Questions on a minibinder for a CYTH domain-containing protein

The target is a CYTH domain-containing protein from Cyanobacteriota, and the sequence shown may be one domain of it: MLITHELRWFHPGTIPEDIQIWFQQHCLNDQSQLPEDREDMYLYVPDSDFLGIKLRQGRLEIKWRKAELGVIDLGERVAGKAEKWGKWSCSDTTGESFLPTTVVGISSWVSIRKVRSLQNYQILSDFSVKPVAADESINNGCSVEITQLLVQDHAWWSLALEANGEDEQLAANLQATANWVFRTYQGAKLLAANSYAYPHWLGLVCSD
The starting design is a 70-residue minibinder: MSEREKLKEEVVELVREYMDFLIRSRYKKLKRELKKTSSEKERKRLKKDYLDYVKEKREDYEEIKNLILS

Backbone model:
């Protein structure tokens, strides 16, 4: 099981070109890194924004919100709502895809196509932020990602940070990485009002 | 029971279904490996690895269940 502190924003449409260029030039260490294209199946459960249930390549992941951590102000252009999440996921591979039969409330499985670019950072003892390779294991760090989303034929994009490490390090890891990442950000304002996790976002997308 | 508690129990059941799926899939792998293996020592090792996997998944289930229901 993994515990994280997270910041995430969602916006309709495609990733603005200036923000995509900024991410490539200022966040990605390896400019040759290709985005990852995946399809996730999320279980949309109305009025349940504290619980994330998804299938990726037939593997179940479950996240639950442990705490709302408040708004973090990251300069004139950026403010986000920090959250603490628990995550369980299976790393096992099988020759079969899980086809769930259990009914959870009044719910539906929603396909989300994701094209994601991700950079991992290690946080050093002096709180400096060091980019690390995508396949490098980190135990005191934070990731930053930008994702083009397609859901129910509508385009959305997200920007997110996910900090990991010992529980007492999580807040500092998130803050140090966010300060580093957003030091060069000049895109459209990232507002706390647009800052939330996938379960809340699914409520916005799937509700009529 | 509240709607939220009922929802949590339904999620716990989804997790149980998934763990059973993983155990069943691993058993199928065990059966294939045993067909390829004649050494009694190796066959005993394969069976023990499967039983250890089952124990691990049951423990994972209980941990997740307790976290969801807490």
């Amino acid at each position: 099981m993994l515990i994280t502190h997270e910041l995430r924003w969602f916006h309709p449409g495609t990733i603005p070109e200036d923000i995509q260029i900024w991410f490539q030039q200022h966040c990605l260490n390896d400019q040759s890194q290709l985005p990852e294209d995946r399809e996730d199946m999320y279980l949309y459960v109305p009025d349940s924004d504290f619980l994330g249930i998804k299938l990726r390549q037939g593997r179940l992941e479950i996240k639950w919100r442990k705490a709302e951590l408040g708004v973090i102000d990251l300069g004139e252009r950026v403010a986000g709502k920090a959250e603490k999440w628990g995550k369980w996921s299976c790393s096992d591979t099988t020759g079969e895809s899980f086809l769930p039969t259990t009914v959870v409330g009044i719910s539906s499985w929603v396909s989300i196509r994701k094209v994601r670019s991700l950079q991992n950072y290690q946080i050093l003892s002096d709180f400096s932020v060091k980019p690390v390779a995508a396949d490098e294991s980190i135990n005191n760090g934070c990731s930053v990602e930008i994702t083009q989303l397609l859901v129910q034929d509508h385009a959305w994009w997200s920007l997110a940070l996910e900090a990991n490490g010992e529980d007492e390090q999580l807040a500092a890891n998130l803050q140090a990485t966010a300060n580093w990442v957003f030091r060069t950000y000049q895109g459209a304002k990232l507002l706390a009002a647009n800052s939330y996790a996938y379960p809340h976002w699914l409520g916005l997308v799937c509700s009529d | 029971m509240s709607e939220r508690e009922k929802l949590k129990e339904e999620v716990v059941e989804l997790v149980r279904e998934y763990m059973d799926f993983l155990i069943r899939s691993r058993y199928k792998k065990l059966k294939r490996e045993l067909k390829k293996t004649s050494s009694e020592k190796e066959r005993k090792r394969l069976k023990k690895d499967y039983l250890d996997y089952v124990k691990e998944k049951r423990e994972d289930y209980e941990e997740i269940k307790n976290l969801i229901l807490s």
The structures and the binding outcomes below are all computed predictions, not laboratory measurements.

Could Tyr18Arg and Leu67Met together boost the avidity of the binder for the target? No, the pair likely reduces binding. In the starting design, Tyr18 sits on the binder's first helix, packed against the target's Arg59, Leu60, Trp88, Cys90 and Phe98, with a hydrogen bond to the backbone of Leu60. Arg18 keeps only Cys90 and Phe98. On the second helix, residue 67 holds Trp64 but trades Met1 for Phe50, and the whole binder shifts. A likely reason is that a charged chain replaces an aromatic ring poorly here, close to the target's own Arg59. Leu67Met may contribute too. The starting design remains the best design so far.

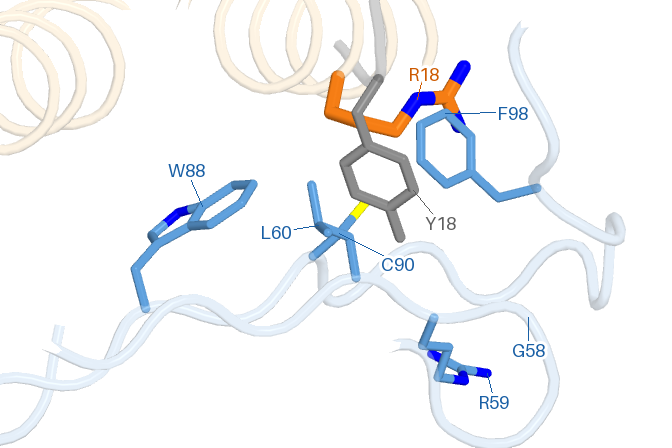
Tyr18 (gray) and its replacement Arg18 (orange) on the binder, with the target's Gly58, Arg59, Leu60, Trp88, Cys90 and Phe98 in blue. Only one of the repeated predictions is pictured each time, with dashes for its possible hydrogen bonds; the text follows the consensus of the predictions, so the two can differ.

If Leu7Ala, Tyr18Trp and Asp60Gly were made, would you call the result a stronger or weaker binder? Weaker, and by a large predicted margin. Leu7, near the start of the first helix, packs on the target's Val45 and Val104; Ala7 just grazes Val45 and Ser48. Trp18 still packs on Leu60, Cys90 and Phe98, but loses Trp88 and the hydrogen bond to Leu60's backbone. Asp60, on the second helix, had only a light touch on Trp88, and Gly60 has no lasting contact. Perhaps the small alanine leaves too little nonpolar surface, but three swaps came together and none can be singled out. The best design so far is unchanged.

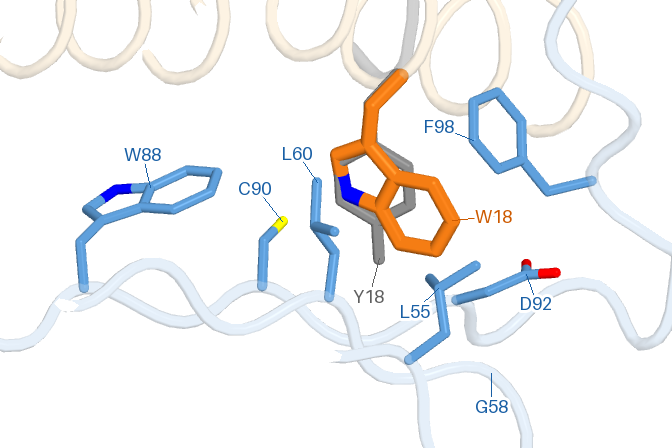
Tyr18Trp on the binder, with the target's Leu55, Gly58, Leu60, Trp88, Cys90, Asp92 and Phe98.

I would like to ask, if you don't mind, whether the round combining Leu7Asn, Glu13Ile and Leu14Arg is bad news for the binding of the binder. Yes, it's bad news: binding is predicted to be far weaker. Asn7 stays on the target's Val45 and hydrogen-bonds to the backbone of Pro46, but loses Val104. Ile13 gives up Glu13's packing on Thr102. Leu14, two helical turns on from position 7, had been packed on Ile53, Phe98 and Thr102; Arg14 reaches Leu43 instead. Placing a charge where a nonpolar side chain met Ile53 and Phe98 is a plausible cause, though the round doesn't isolate it. The starting design still leads.

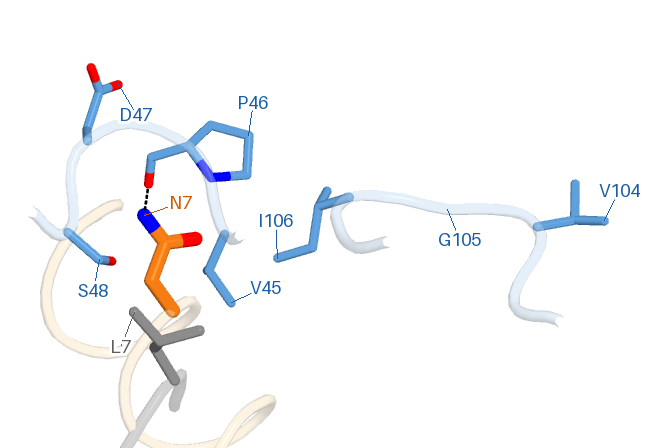
Leu7Asn on the binder, with the target's Val45, Pro46, Asp47, Ser48, Val104, Gly105 and Ile106.

Are Arg4Glu and Glu17His expected to increase the affinity of the binder for the target? No; a decrease is expected. Arg4 packs on the target's Phe50, which Glu4 only brushes. Glu17, midway along the first helix, packs on Phe98, Pro100 and Thr101 and hydrogen-bonds to both the side chains and the backbone of Thr101 and Thr102. His17 keeps no more than a light touch on Phe98. The lost hydrogen bonds probably matter, but Arg4Glu could share the blame. The best design so far stays as it was.

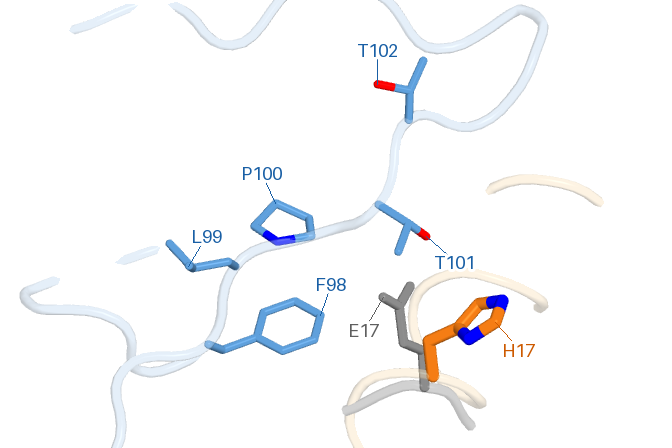
Glu17His on the binder, with the target's Phe98, Leu99, Pro100, Thr101 and Thr102.

Tell me whether Leu14Asn with Ile64Leu affects how the binder binds the target. It seems to: binding is predicted to weaken greatly. Leu14 had been packed on the target's Ile53, Phe98 and Thr102, and Ile64, on the second helix, on Trp88. With both swaps in place, the model no longer settles on a trustworthy placement of the binder, so there are no new contacts to compare. Polar asparagine is an awkward stand-in for leucine beside nonpolar Ile53 and Phe98, which may be part of the answer; Ile64Leu is the milder change chemically. The starting design is kept.

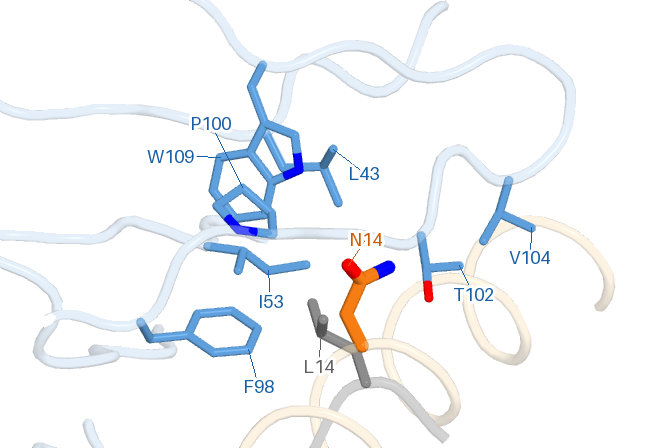
Leu14Asn on the binder, with the target's Leu43, Ile53, Phe98, Pro100, Thr102, Val104 and Trp109.

Should I expect Met19Leu, Lys28Arg and Asn66Lys to leave binding to the target intact, or change it? Change it, for the better, according to the prediction. The swapped residues themselves behave much as before: Leu19 packs on the target's Trp88 as Met19 did, Arg28 keeps the salt bridge with Glu96, and residue 66 has no steady contact either way. Nearby, Val15 now also reaches Trp88, Phe21 packs on Thr94, and Ser25 hydrogen-bonds to Thr94. These small gains may help, but the contacts don't show which swap matters. All three are carried forward in the new best design so far.

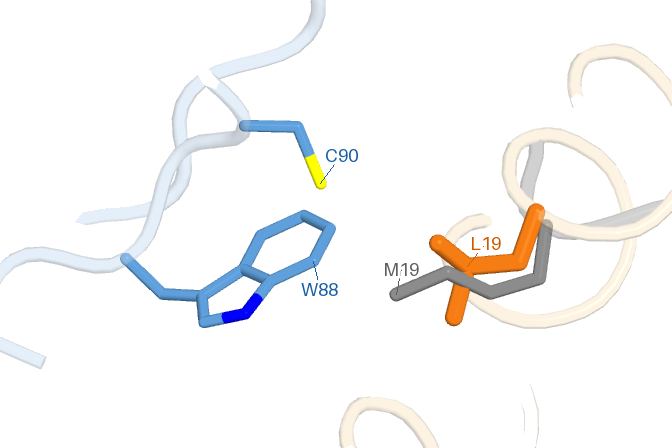
Met19Leu on the binder, with the target's Trp88 and Cys90.

Could Leu14Ala and Glu63Gln boost the avidity of this improved binder? No, they likely reduce binding, and severely. Leu14 now packs on the target's Leu60, Phe98 and Thr102, while Ala14 merely skims Leu43 and Trp109. Glu63, on the second helix, had only a faint contact with Met1, and Gln63 has none that lasts. Leu7 and Glu10 also move towards Ile106. The likeliest explanation is the lost nonpolar bulk at position 14, since little was at stake at position 63. The best design so far is retained.

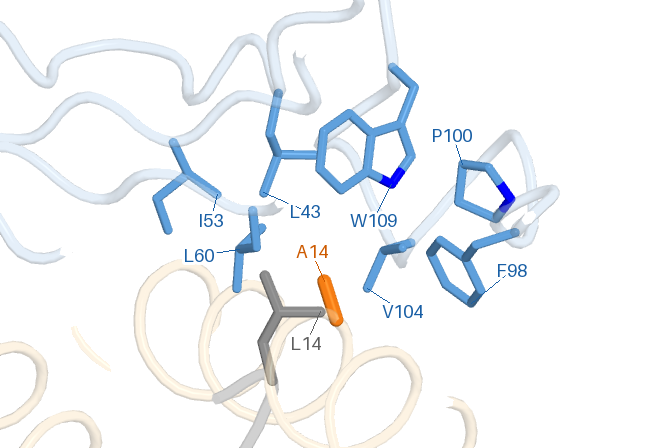
Leu14Ala on the binder, with the target's Leu43, Ile53, Leu60, Phe98, Pro100, Val104 and Trp109.

If Leu7Gln, Leu22Thr and Glu63Arg were made, would you call the result a stronger or weaker binder? Weaker, by prediction. Leu7 packs on the target's Val45 and Val104; Gln7 brushes several residues there, including Pro46 and Phe50, without settling on any. Thr22 keeps light touches on Cys90 and Asp92 but loses the one on Thr94, and Arg63 has no lasting contact. Tyr18 also drops its hydrogen bond to the backbone of Leu60. That loss may count, but the round can't say which swap lies behind the result. None of the three is kept.

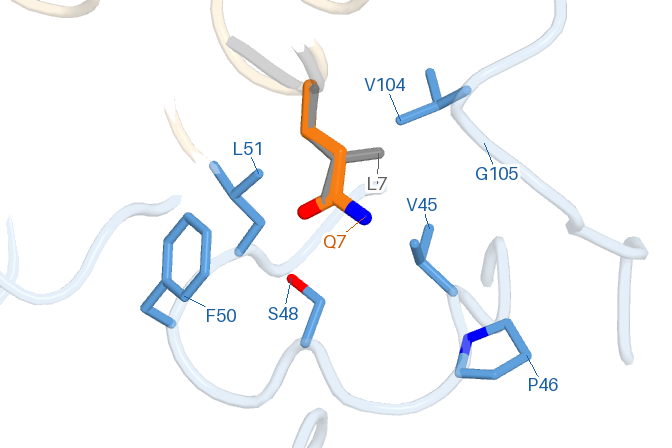
Leu7Gln on the binder, with the target's Val45, Pro46, Ser48, Phe50, Leu51, Val104 and Gly105.

I would like to ask, if you don't mind, whether Leu7Glu with Arg28Lys is bad news for the binding of the binder. Yes, it's bad news, with weaker binding predicted. Glu7 loses Leu7's packing on the target's Val45 and Val104, and only grazes Pro46, Val104 and Gly105. Lys28 preserves the salt bridge with Glu96. Further along the first helix, Ser25 loses its hydrogen bonds to Thr94 and Glu96. A negative charge may suit the surroundings of residue 7 poorly, though the second swap leaves some doubt. The best design so far holds its place.

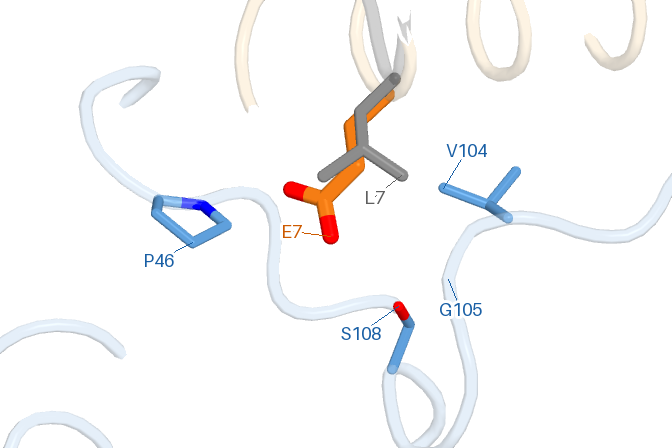
Leu7Glu, with the old binder laid onto the new pose, and the target's Pro46, Val104, Gly105 and Ser108.

Are Leu7Ile and Ile64Tyr expected to increase the affinity of the binder for the target? No; no real change is expected. Ile7 still packs on the target's Val104 but releases Val45. Tyr64 stays on Trp88 and gives up Trp64. Elsewhere, Tyr18 loses its hydrogen bond to Leu60's backbone, while Leu14 regains Ile53 and Lys8 finds Trp64. Gains and losses may roughly cancel, as both new side chains keep part of the old packing. The previous best is kept.

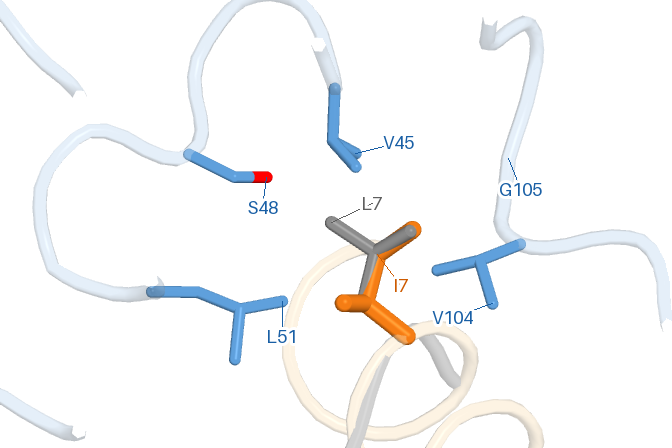
Leu7Ile on the binder, with the target's Val45, Ser48, Leu51, Val104 and Gly105.

Tell me whether Glu13Tyr, Phe21Val and Leu22Tyr affect how the binder binds the target. They seem to: binding is predicted to weaken by a wide margin. Phe21 packs on the target's Thr94, Glu96, Ser97 and Phe98, whereas Val21 keeps only Phe98. Tyr13 stays on Thr102. Tyr22 actually gains contacts, packing on Cys90, Thr93 and Thr94 and hydrogen-bonding to the backbone of Gly58. Yet Tyr18 loses Trp88 and Leu14 loses Phe98. Valine's smaller, non-aromatic side chain may be part of the cause, but the swaps aren't separated. The best design so far carries on unchanged.

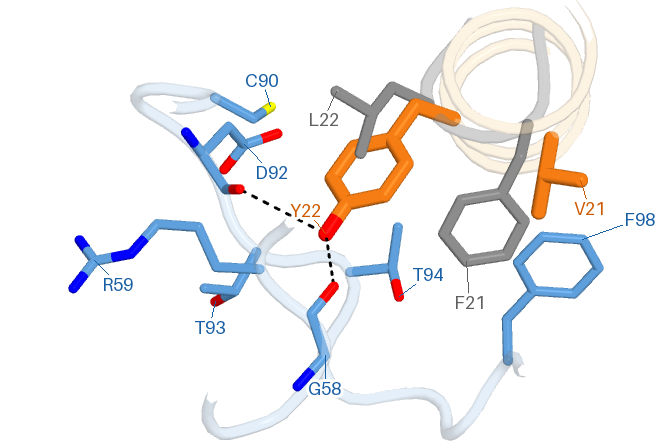
Leu22Tyr and Phe21Val on the binder, with the target's Gly58, Arg59, Cys90, Asp92, Thr93, Thr94 and Phe98.

Should I expect Glu17Asp and Tyr18His to leave binding to the target intact, or change it? Change it, for the worse, the prediction says. Asp17 still packs on the target's Phe98 and hydrogen-bonds to Thr102, but loses Pro100, Thr101 and the backbone hydrogen bonds. His18 keeps Arg59, Leu60, Trp88 and Phe98 while losing Cys90 and the hydrogen bond to Leu60's backbone. Aspartate has glutamate's charge on a shorter side chain, so reach is a reasonable suspect, alongside the change at 18. Both swaps are left behind.

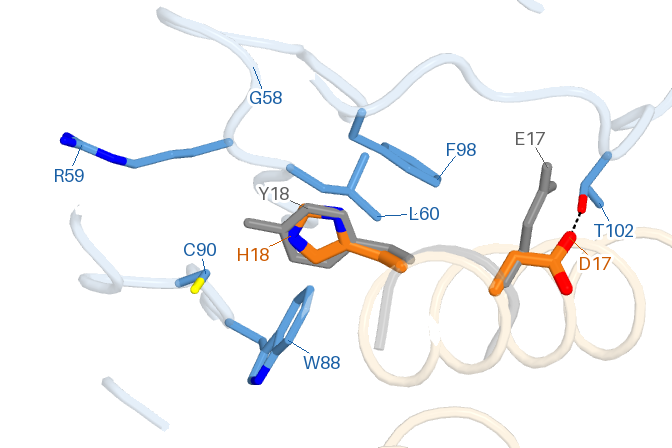
Tyr18His and Glu17Asp on the binder, with the target's Gly58, Arg59, Leu60, Trp88, Cys90, Phe98 and Thr102.

Could Glu13Ala and Arg28Lys boost the avidity of the binder for the target? No, binding likely stays level. Ala13 reduces Glu13's packing on the target's Thr102 to a light touch. Lys28 still forms the salt bridge with Glu96 and packs on it as well, and Leu14 picks up Ile53. Lysine and arginine are both positively charged, which probably explains why the Glu96 pairing survives. With no predicted gain, the best design so far remains in place.

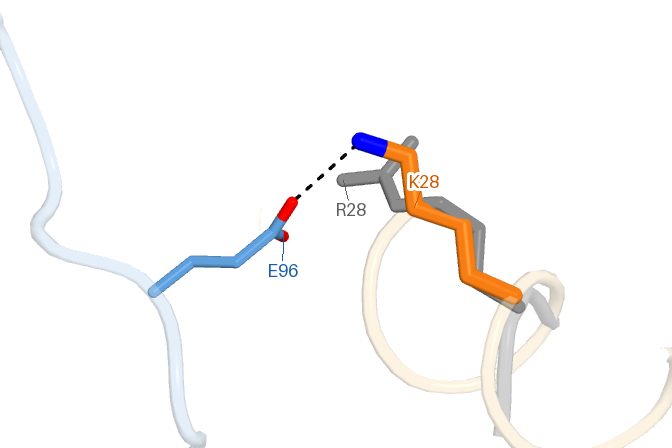
Arg28Lys on the binder, with the target's Glu96.

If Arg4Glu, Glu17Asp and Tyr18Arg were made, would you call the result a stronger or weaker binder? Weaker, with a large predicted drop. These positions had supplied packing on the target's Phe50 from Arg4, the hydrogen bonds to Thr101 and Thr102 from Glu17, and broad contact around Leu60, Trp88 and Phe98 from Tyr18. The model offers no dependable placement for the changed binder, so its new contacts can't be read. Disturbing three contact positions at once could well be too much, but no single swap can be blamed. The best design so far stands.

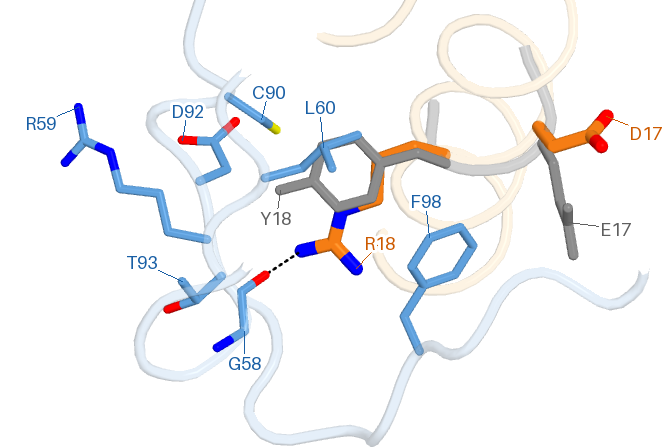
Tyr18Arg and Glu17Asp on the binder, with the target's Gly58, Arg59, Leu60, Cys90, Asp92, Thr93 and Phe98.

I would like to ask, if you don't mind, whether Arg4Gly with Glu17Asp is bad news for the binding of the binder. Yes, it's bad news; weaker binding is predicted. Gly4 has no side chain to replace Arg4's packing on the target's Phe50. Asp17 again holds Phe98 and a hydrogen bond to Thr102 but loses Pro100, Thr101 and the hydrogen bonds to the backbone. Val11 gains Ile53, evidently not enough to compensate. The shorter acid may fall short once more, though the loss at position 4 is tangled up with it. Neither swap is adopted.

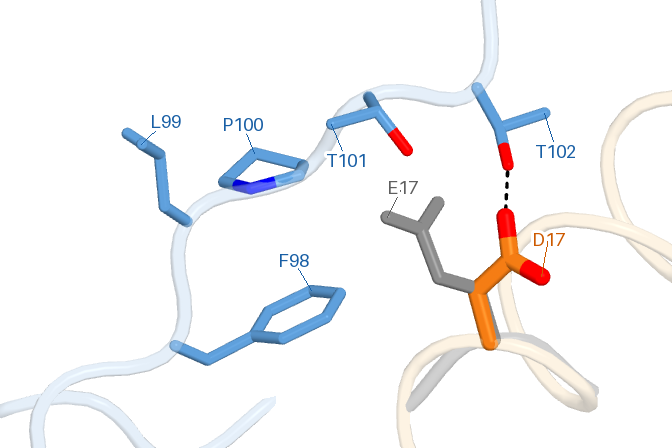
Glu17Asp on the binder, with the target's Phe98, Leu99, Pro100, Thr101 and Thr102.

Are Leu7Lys and Leu22Ile expected to increase the affinity of the binder for the target? Yes, an increase is expected. Lys7 gives up packing on the target's Val45 and Val104 for a light touch on Ser108, while Ile22 now packs on Trp88. The binder shifts as a whole: Arg4 leaves Phe50 and forms a salt bridge with Asp47, Val11 takes up Val45, and Leu14 adds Ile53. Glu10 loses Val104 and its hydrogen bond to Gly105's backbone. The new pairing of opposite charges may help, but the two swaps can't be told apart. Both are carried forward in the new best design so far.

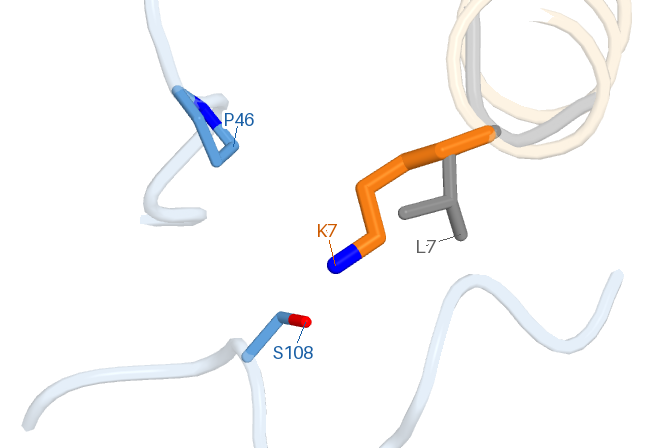
Leu7Lys, with the old binder laid onto the new pose, and the target's Pro46 and Ser108.

Tell me whether Glu17Tyr, Arg32Trp and Lys57Ser affect how the binder binds the target. They don't appear to, as predicted binding is about level. That is surprising from the contacts: Tyr17 only skims Ser97, losing Phe98, Thr102 and the hydrogen bonds to Thr101 and Thr102, and Trp32 loses Arg32's salt bridge with Asp92. On the other side, Ser57 keeps packing on Trp88 and adds a hydrogen bond to it, while Tyr18 gains Ile53 and Trp109. Whether these offset the losses isn't clear. The three swaps are not carried forward.

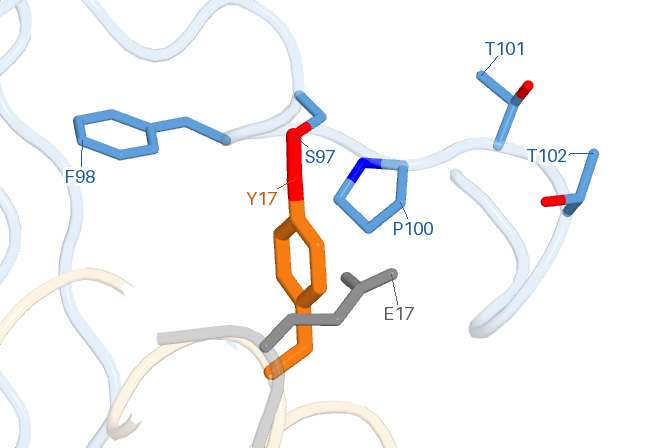
Glu17Tyr on the binder, with the target's Ser97, Phe98, Pro100, Thr101 and Thr102.

The overall best is therefore the design carrying Leu7Lys, Met19Leu, Leu22Ile, Lys28Arg and Asn66Lys, predicted to bind far better than the starting one: MSEREKKKEEVVELVREYLDFIIRSRYRKLKRELKKTSSEKERKRLKKDYLDYVKEKREDYEEIKKLILS

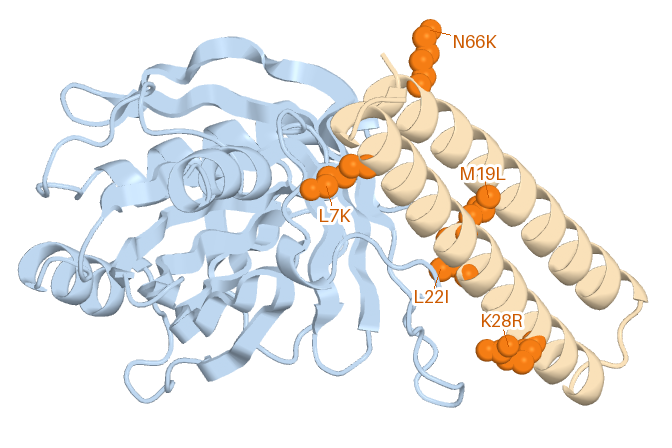
The whole final complex, with the target in pale blue, the binder in pale orange, and the side chains that differ from the start as orange spheres.

What does this target want from a binder? The predictions favor a first helix with a nonpolar core. Position 14 gives the steadiest lesson: leucine meets the target's Ile53 and Phe98, and arginine, asparagine and alanine all came with large predicted losses, always alongside other swaps. Position 18 favors tyrosine, an aromatic ring that also hydrogen-bonds to Leu60's backbone; arginine, tryptophan and histidine each appeared in weaker combinations. Phenylalanine at 21 is worth keeping, though valine was tried only once, in company.

Around that core, charge and polarity do the work. Glutamate at 17 suits Thr101 and Thr102, and the shorter aspartate appeared only in weaker combinations, but the level result with tyrosine warns against calling glutamate essential. Either arginine or lysine at 28 can pair with Glu96. Arginine at 4 can pair with Asp47, while glutamate and glycine there came only in weaker combinations.

Position 7 is subtler. Isoleucine held level and lysine came with a gain, while alanine, asparagine, glutamine and glutamate came with losses, so neither nonpolar character nor contact count settles the matter. Position 13 tolerates alanine. On the second helix, nonpolar or aromatic side chains at 64 can pack on Trp88.

What the predictions advise avoiding, then, is putting polar, charged or undersized side chains at position 14, trading away the tyrosine at 18, or shortening the acid at 17.